Mutations in a nanobody modelled against a bacterial histidine triad nucleotide-binding protein

The starting design is a 119-residue nanobody (VHH) that sits against its target, a bacterial histidine triad nucleotide-binding protein, using all three CDRs and part of its framework. All structures and binding effects described here are computed, and none is measured.

Target sequence: MCVFCQIIKKQINSEIVYEDEKMMVIKDINPKAPVHLLLFPKRHIESLVTLRLKDRLLIEGLIWKAKSLAEEQGFASNGYKLVLNCGQGAGQVVPHLHLHLLSGADFSKWPV

Starting binder sequence: EVQLVESGGGLVQAGGSLRLFCAASGFTFENDVDAWLRQAPGKRREWVALISKSGNTLYAKSVKDRFTISRDNAKNTVSLQMNSLKPEDTAIYFCAKISYSGFFGTISWGQGTQVTVSS

Computed backbone of the complex, before any changes:
């Protein structure tokens, strides 16, 4: 069981920013920017590789929620990054599809 | 390459305590999160405790207030103090180190150490 599944089942405490029937948004325990949120579906989907056509709207929902959070929390005008790592070779550590939402760092020093 | 070695496992009676240690051998790399996981017989591996480089911690509910993860940066070790052990805590315990360069994360695993809690 991955750590996000344990968090969804409330078996591990986390700082929850948003939750609904289909998704959860938490603060990263080890933030890389002043704003660093993780958005993921409650259904365990390992990565984009295993995403099925019937589940494609989950990705749309994550992106829309990230946009909404940036506006609601007041950092949209500062700019923000969305990062989705697919696979271990791209640096995905937790094998549960998730989107990083980051803002407030000096991104000019980042490779992308 | 960093190799992780767990120690401190063994047989203990219910209600007892053990302290596990995780030491990195070889050159250490920058890491952002250390963790302990466990795998009981016939079950999937589960996350037990996590600690970030800044000291933020997370615990599984089943071990909260009984287990404590801590990091000794001077010795490059991570430990898990396990108190009030129950037979349900019987498992192979693994340490893990997660290192980041930006958002590119890599994970290193230990070989595991057996903890057996008898009634």
């Amino acid at each position: 069981m991955c750590v996000f599944c344990q968090i969804i089942k409330k078996q591990i405490n986390s700082e929850i920013v948003y939750e609904d029937e289909k998704m959860m948004v938490i603060k990263d325990i080890n933030p890389k920017a002043p704003v660093h949120l993780l958005l993921f579906p409650k259904r365990h989907i390992e990565s984009l590789v295993t995403l099925r056509l019937k589940d494609r709207l989950l990705i749309e929902g994550l992106i829309w929620k990230a946009k909404s959070l940036a506006e609601e929390q007041g950092f949209a005008s500062n700019g923000y990054k969305l990062v989705l790592n697919c696979g271990q070779g791209a640096g995905q550590v937790v094998p549960h599809l998730h989107l990083h939402l980051l803002s407030g760092a000096d991104f000019s020093k980042w490779p992308v | 390459e960093v190799q992780l070695v767990e120690s401190g496992g063994g047989l203990v009676q219910a209600g007892g305590s053990l302290r596990l240690f995780c030491a990195a051998s070889g050159f250490t790399f920058e890491n952002d999160v250390d963790a302990w996981l466990r795998q009981a017989p016939g079950k999937r591996r589960e996350w037990v405790a996590l600690i970030s480089k800044s000291g933020n911690t997370l615990y599984a509910k089943s071990v909260k207030d009984r287990f404590t993860i801590s990091r000794d940066n001077a010795k490059n070790t991570v430990s898990l103090q396990m108190n009030s052990l129950k037979p349900e805590d019987t498992a192979i315990y693994f340490c893990a180190k997660i290192s980041y360069s930006g958002f590119f994360g890599t994970i290193s695993w230990g070989q595991g150490t057996q903890v057996t809690v008898s009634s």

Numbering is sequential along each chain rather than by an antibody scheme. In CDR3, binder F103 lies among target K32, H36, H100, L102 and W110, while binder Y100 also rests on K32. Binder F104 covers target G89, A90 and G91, binder G105 forms a backbone-to-backbone hydrogen bond with G91, and binder I98 and I107 meet target V93.

In CDR1, binder D32 and V33 contact target N30, and D32 forms a salt bridge with target K32. In CDR2, binder S52, N56 and L58 gather around target I29. Framework residues R45, W47 and K61 engage the target's N-terminal stretch, from M1 to Q11. Each variant is made from, and compared with, the best design so far, called the incumbent.

1. With S52I, the binder is predicted to bind the target less avidly. The small CDR2 serine fits against target I29 and N30, whereas the isoleucine variant cannot be placed on the target with confidence. A larger, branched side chain may lack room here. S52 stays.

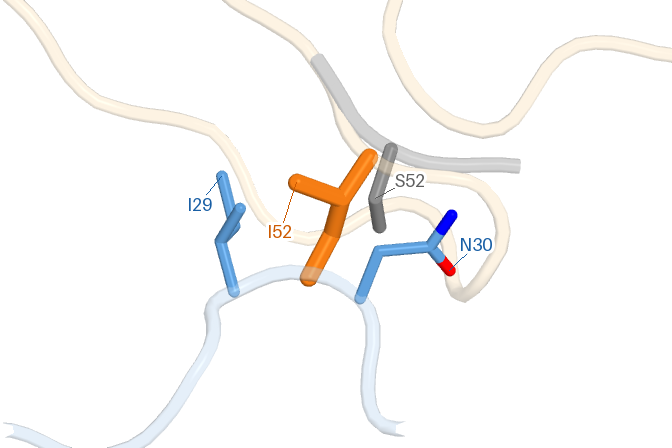
S52I overlaid on the incumbent's pose near target I29 and N30, with the old side chain gray, the new one orange and target residues blue. Here and below, any dashes link polar atoms that lie close in one sampled model; some don't hold up in repeat predictions, and the text doesn't count them.

2. With N56R and Y59V in place, predicted binding is much stronger than for the incumbent. Binder N56 lies against target I29 and hydrogen-bonds to its backbone, while R56 only grazes target D28 and I29. Binder Y59 brushes target Q11, I12 and N13, and V59 keeps light contact with the latter two. Elsewhere, binder F103 gains contact with target V83. These changes do not readily explain so large a gain, and this variant cannot apportion it. Both mutations are carried forward.

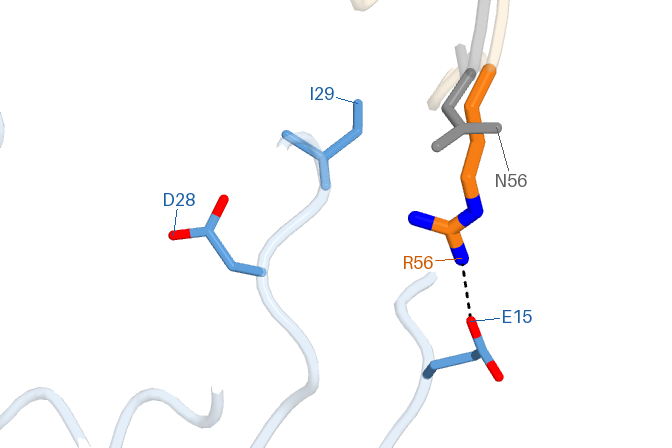
N56R with target E15, D28 and I29.

3. For the D34L variant, the computed verdict is an equivalent binder. Neither aspartate nor leucine at this CDR1 position makes lasting contact with the target. Binder K53 gains packing and a backbone hydrogen bond with target N30, without evident benefit. The incumbent keeps D34.

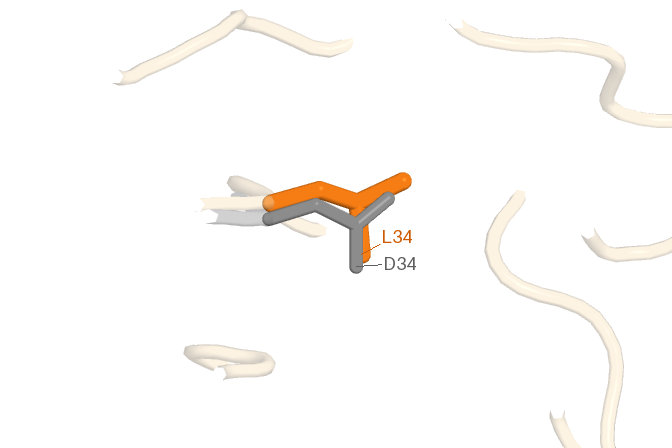
D34L, with no target residue near enough to be drawn.

4. I98F and Y100F together are expected to leave the binder binding far less tightly. In the incumbent, these CDR3 residues rest on target V93 and K32, respectively, but the variant has no reliable pose. Added bulk at position 98, loss of the hydroxyl at position 100, or both could be responsible. Neither mutation is kept.

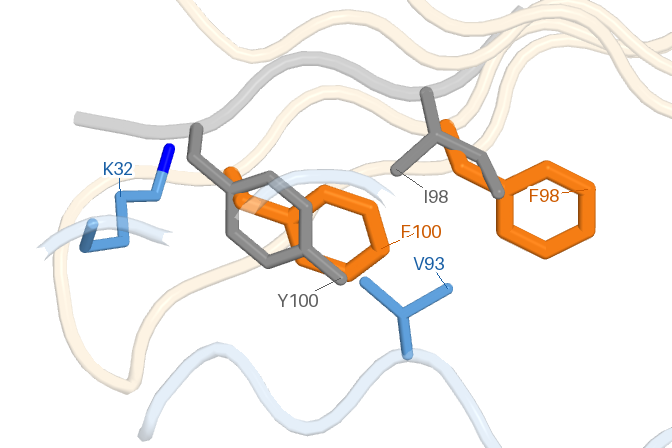
I98F and Y100F overlaid on the incumbent's pose, with target K32 and V93.

5. The binder bearing G102D and F104W is predicted to stick to the target much worse than the incumbent. Binder G102 lightly touches target K32 and binder F104 covers target G89 to G91, but no dependable arrangement emerges once both are replaced. Aspartate may restrict a loop shape that glycine permits, or tryptophan may be too large for this surface. The pair is discarded.

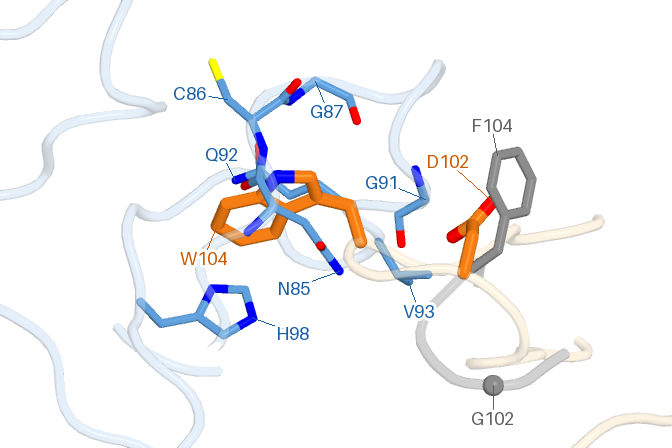
G102D and F104W overlaid on the incumbent's pose, with target residues including N85, G91, V93 and H98.

6. For modelled binding, I98F alone is strongly detrimental. The contact of binder I98 with target V93 gives way to an uncertain placement of the whole binder, suggesting that an aromatic ring fits poorly where the aliphatic side chain sits. I98F is therefore enough to account for variant 4, and the effect of Y100F remains unknown. I98 stays.

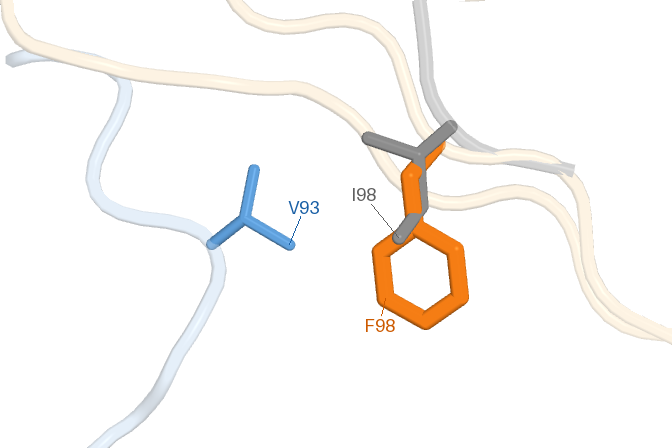
I98F overlaid on the incumbent's pose beside target V93.

7. With T106K, the binder is expected to bind the target more avidly. Threonine and lysine at this CDR3 position both make only marginal contact with target V93, and no new salt bridge appears, so the contacts leave the gain unexplained. T106K joins N56R and Y59V in the incumbent.

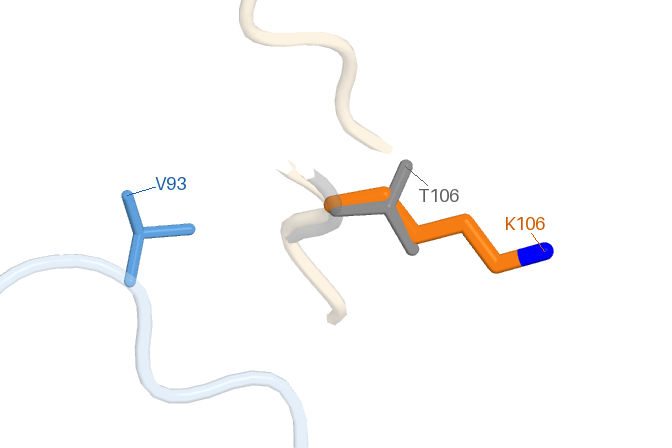
T106K beside target V93.

8. With Y100E in place, computed binding is much weaker than for the incumbent. Binder Y100 rests against target K32, and glutamate preserves that contact while adding a salt bridge. An ion pair does not always repay the cost of stripping water from its charges, and the tyrosine ring may offer a better surface for the lysine's long side chain. Y100 is retained.

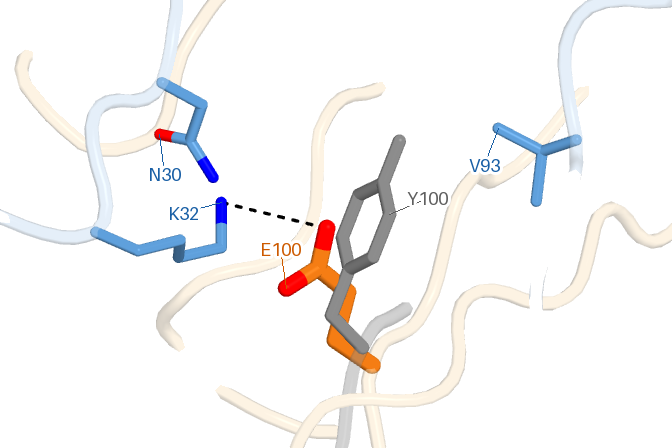
Y100E with target N30, K32 and V93.

9. For the variant combining V59Y and F104I, the predicted verdict is an impaired binder. Restoring binder Y59 brings back a faint contact with target Q11. Binder I104 reaches only target G91, where phenylalanine also spans G89 and A90, and binder S52 gains contact with target N30. Reduced coverage of the glycine-rich stretch may matter, but the reversion could equally explain the loss. The incumbent stands.

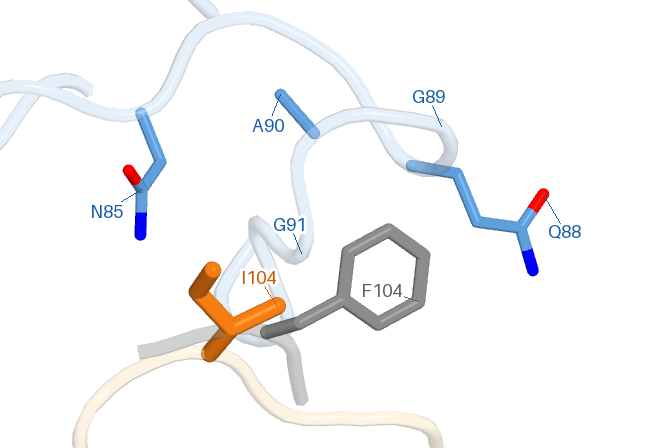
F104I with target N85, Q88, G89, A90 and G91.

10. In the prediction, L50N and F104V leave the binder holding the target far less tightly. Binder L50 in CDR2 skims the nonpolar target residues V3, I12 and I29, and binder F104 lies across target G89 to G91. The variant finds no well-defined binding mode. A polar amide may be unsuited to the first site, or valine too small for the second. Neither mutation is adopted.

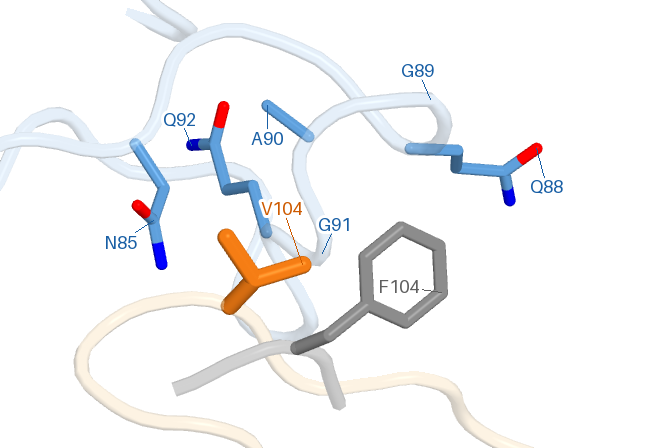
F104V overlaid on the incumbent's pose, with target N85 and Q88 to Q92.

11. The binder bearing L58T and F103H adheres much worse than the incumbent in the model. Binder L58 normally lies against target I12 and I29, while binder F103 meets target V83, L102 and W110 and makes a backbone hydrogen bond to N85. The variant cannot be positioned reliably. Both mutations bring polarity to largely hydrophobic contacts, a plausible cause that cannot be assigned to either alone. Both are dropped.

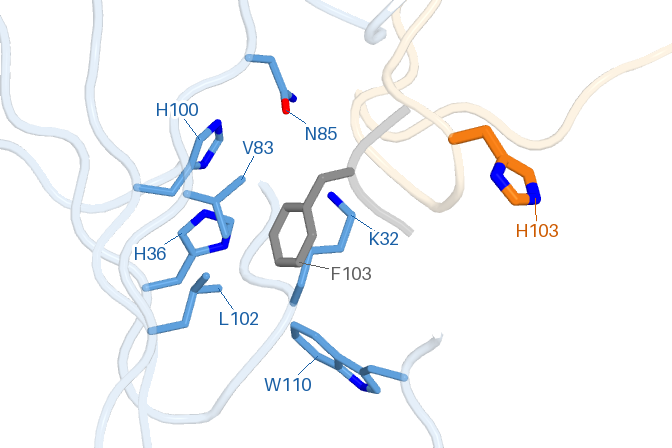
F103H overlaid on the incumbent's pose, with target residues including V83, N85, L102 and W110.

12. For predicted binding, K106V is roughly neutral. Binder V106, like the lysine, only brushes target V93. Because an uncharged residue serves about as well, the gain in variant 7 probably does not depend on positive charge. K106 remains in the incumbent.

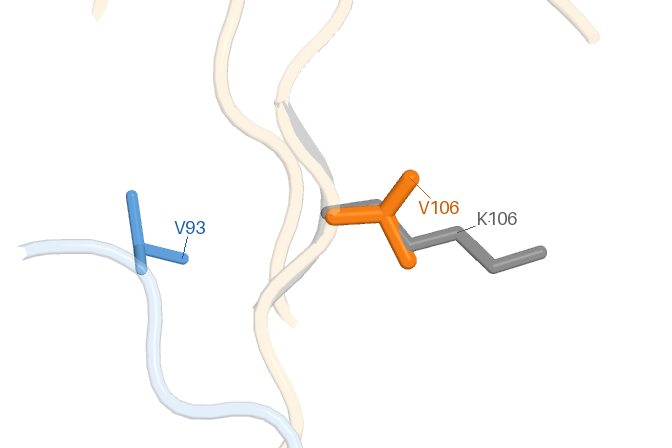
K106V beside target V93.

13. With V33I and F104Y, the binder is expected to bind much as before. Binder I33 keeps the valine's contact with target N30 and extends to target I29, against which binder R56 also settles. Binder Y104 covers target A90 and G91 but no longer G89. Both conservative changes appear tolerated, although opposing effects could cancel. Neither is carried forward.

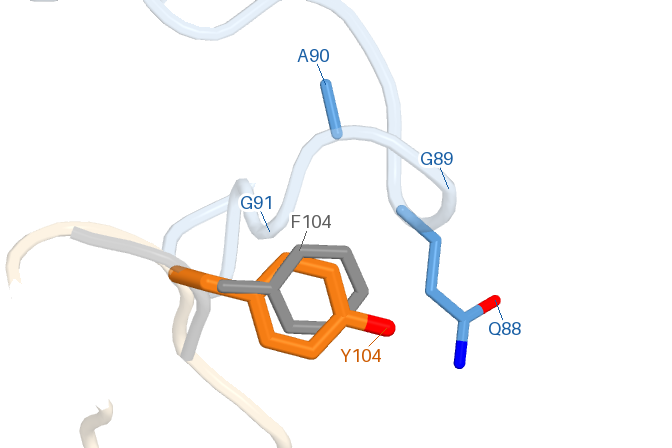
F104Y with target Q88, G89, A90 and G91.

14. With D32N and L58F in place, modelled binding is far weaker than for the incumbent. Binder D32 hydrogen-bonds to target N30, and N32 has a backbone hydrogen bond to the same residue. Binder F58 retains target I29 but exchanges I12 for N13. Binder V33 gains target I29 and binder R56 forms a salt bridge with target E15, while binder F103 loses its backbone hydrogen bond to target N85. These scattered changes suggest a shift in how the binder sits, which either mutation might cause. The incumbent is unchanged.

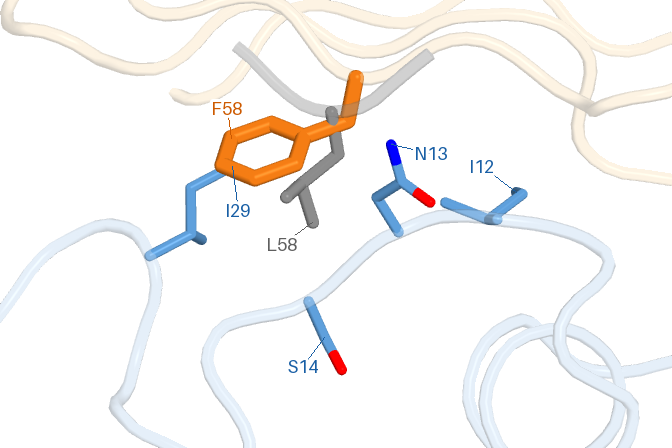
L58F with target I12, N13, S14 and I29.

15. For V59Y alone, the computed verdict is an impaired binder. Binder V59 lightly contacts target I12 and N13, and tyrosine adds only a glancing contact with Q11, which does little to explain the loss. The reversion does suggest that Y59V contributes to the gain in variant 2, and it means that F104I need not be the cause of the loss in variant 9. V59 stays.

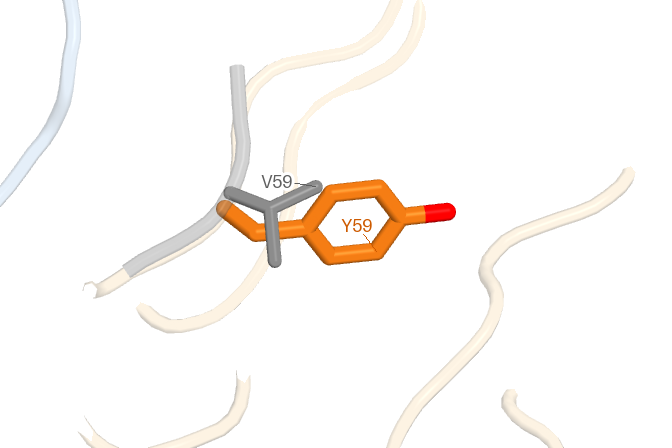
V59Y, with no target residue close enough to be shown.

16. F103L is predicted to leave the binder binding more tightly. Binder L103 preserves the phenylalanine's contacts with target V83, L102 and W110 and its backbone hydrogen bond to N85. It also reaches target K32 and H100, contacts that F103 makes in the starting design but not in the incumbent, and binder S52 gains target N30. The smaller, more flexible leucine may settle better into this largely hydrophobic site. The mutation is carried forward.

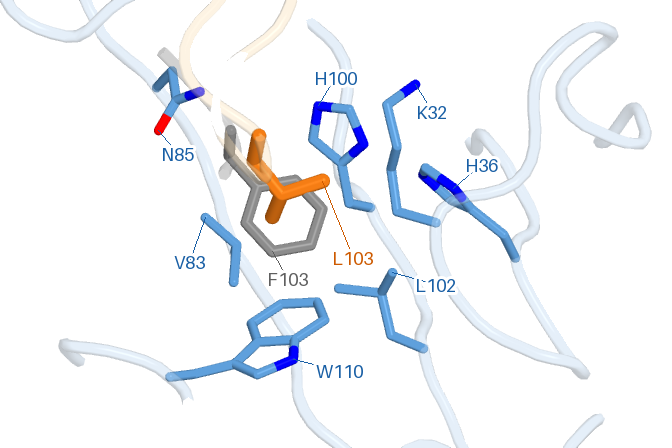
F103L with target K32, H36, V83, N85, H100, L102 and W110.

17. The binder bearing D32S and R56Y is computed to stick much worse than the incumbent. Binder position 32 only grazes target N30 with either side chain, while Y56 makes lighter contact with target I29 than R56 does. Binder R45 loses its backbone hydrogen bond with target M1, and binder S52 loses its packing against N30. The interface appears to loosen beyond the mutated sites, though the two mutations' effects cannot be separated. Neither is kept.

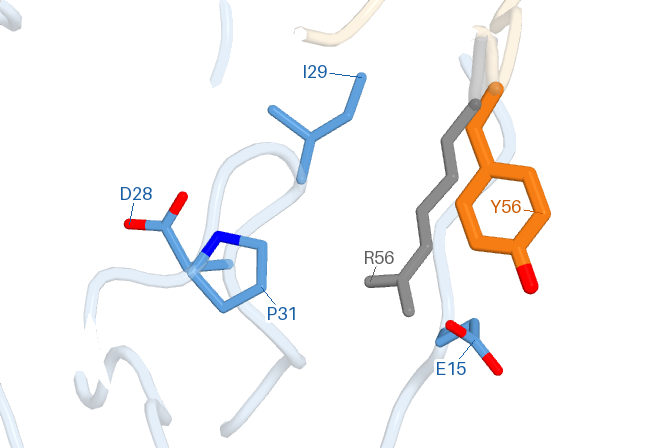
R56Y with target E15, D28, I29 and P31.

The best design overall is variant 16, which carries N56R, Y59V, F103L and T106K. Its interface is modelled with confidence, and its predicted binding is far better than that of the starting design.

Final binder sequence: EVQLVESGGGLVQAGGSLRLFCAASGFTFENDVDAWLRQAPGKRREWVALISKSGRTLVAKSVKDRFTISRDNAKNTVSLQMNSLKPEDTAIYFCAKISYSGLFGKISWGQGTQVTVSS

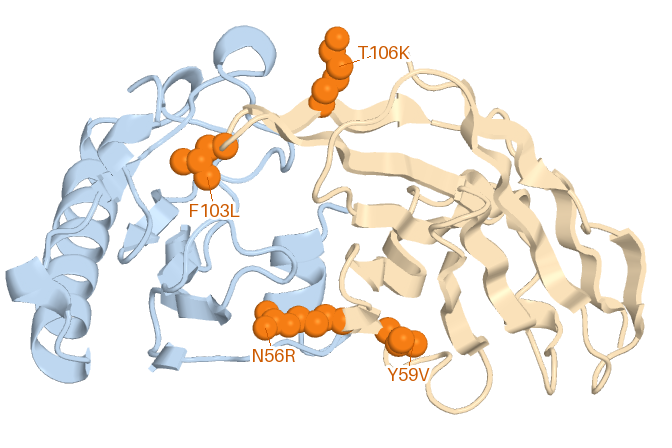
The final complex, with the target pale blue, the binder pale orange and the side chains that differ from the start as orange spheres.

The predictions favor a binder whose CDR3 presents closely fitting, mostly nonpolar side chains. Leucine is preferred to phenylalanine at binder position 103, among target V83, H100, L102 and W110. Isoleucine suits position 98 against target V93, and tyrosine suits position 100 against target K32. At position 104, phenylalanine, or perhaps tyrosine, covers the target's glycine-rich stretch, although no replacement there is tested alone. Lysine and valine serve similarly at position 106, with lysine ranking above threonine.

In CDR2, the predictions favor a small serine at position 52 beside target I29 and N30, and valine over tyrosine at position 59. The best design also places binder R56 and L58 against target I29, but their individual contributions are unresolved. Backbone hydrogen bonds complete the interface, linking binder N31, R45, W47, V59, K61, L103 and G105 to target N30, M1, Q6, N13, Q11, N85 and G91, respectively.

The clearest changes to avoid are the bulkier S52I, I98F and V59Y, along with Y100E, which is predicted to weaken binding greatly despite its new salt bridge. Polar replacements at binder positions 50, 58 and 103 also warrant caution, though that evidence comes only from paired mutations.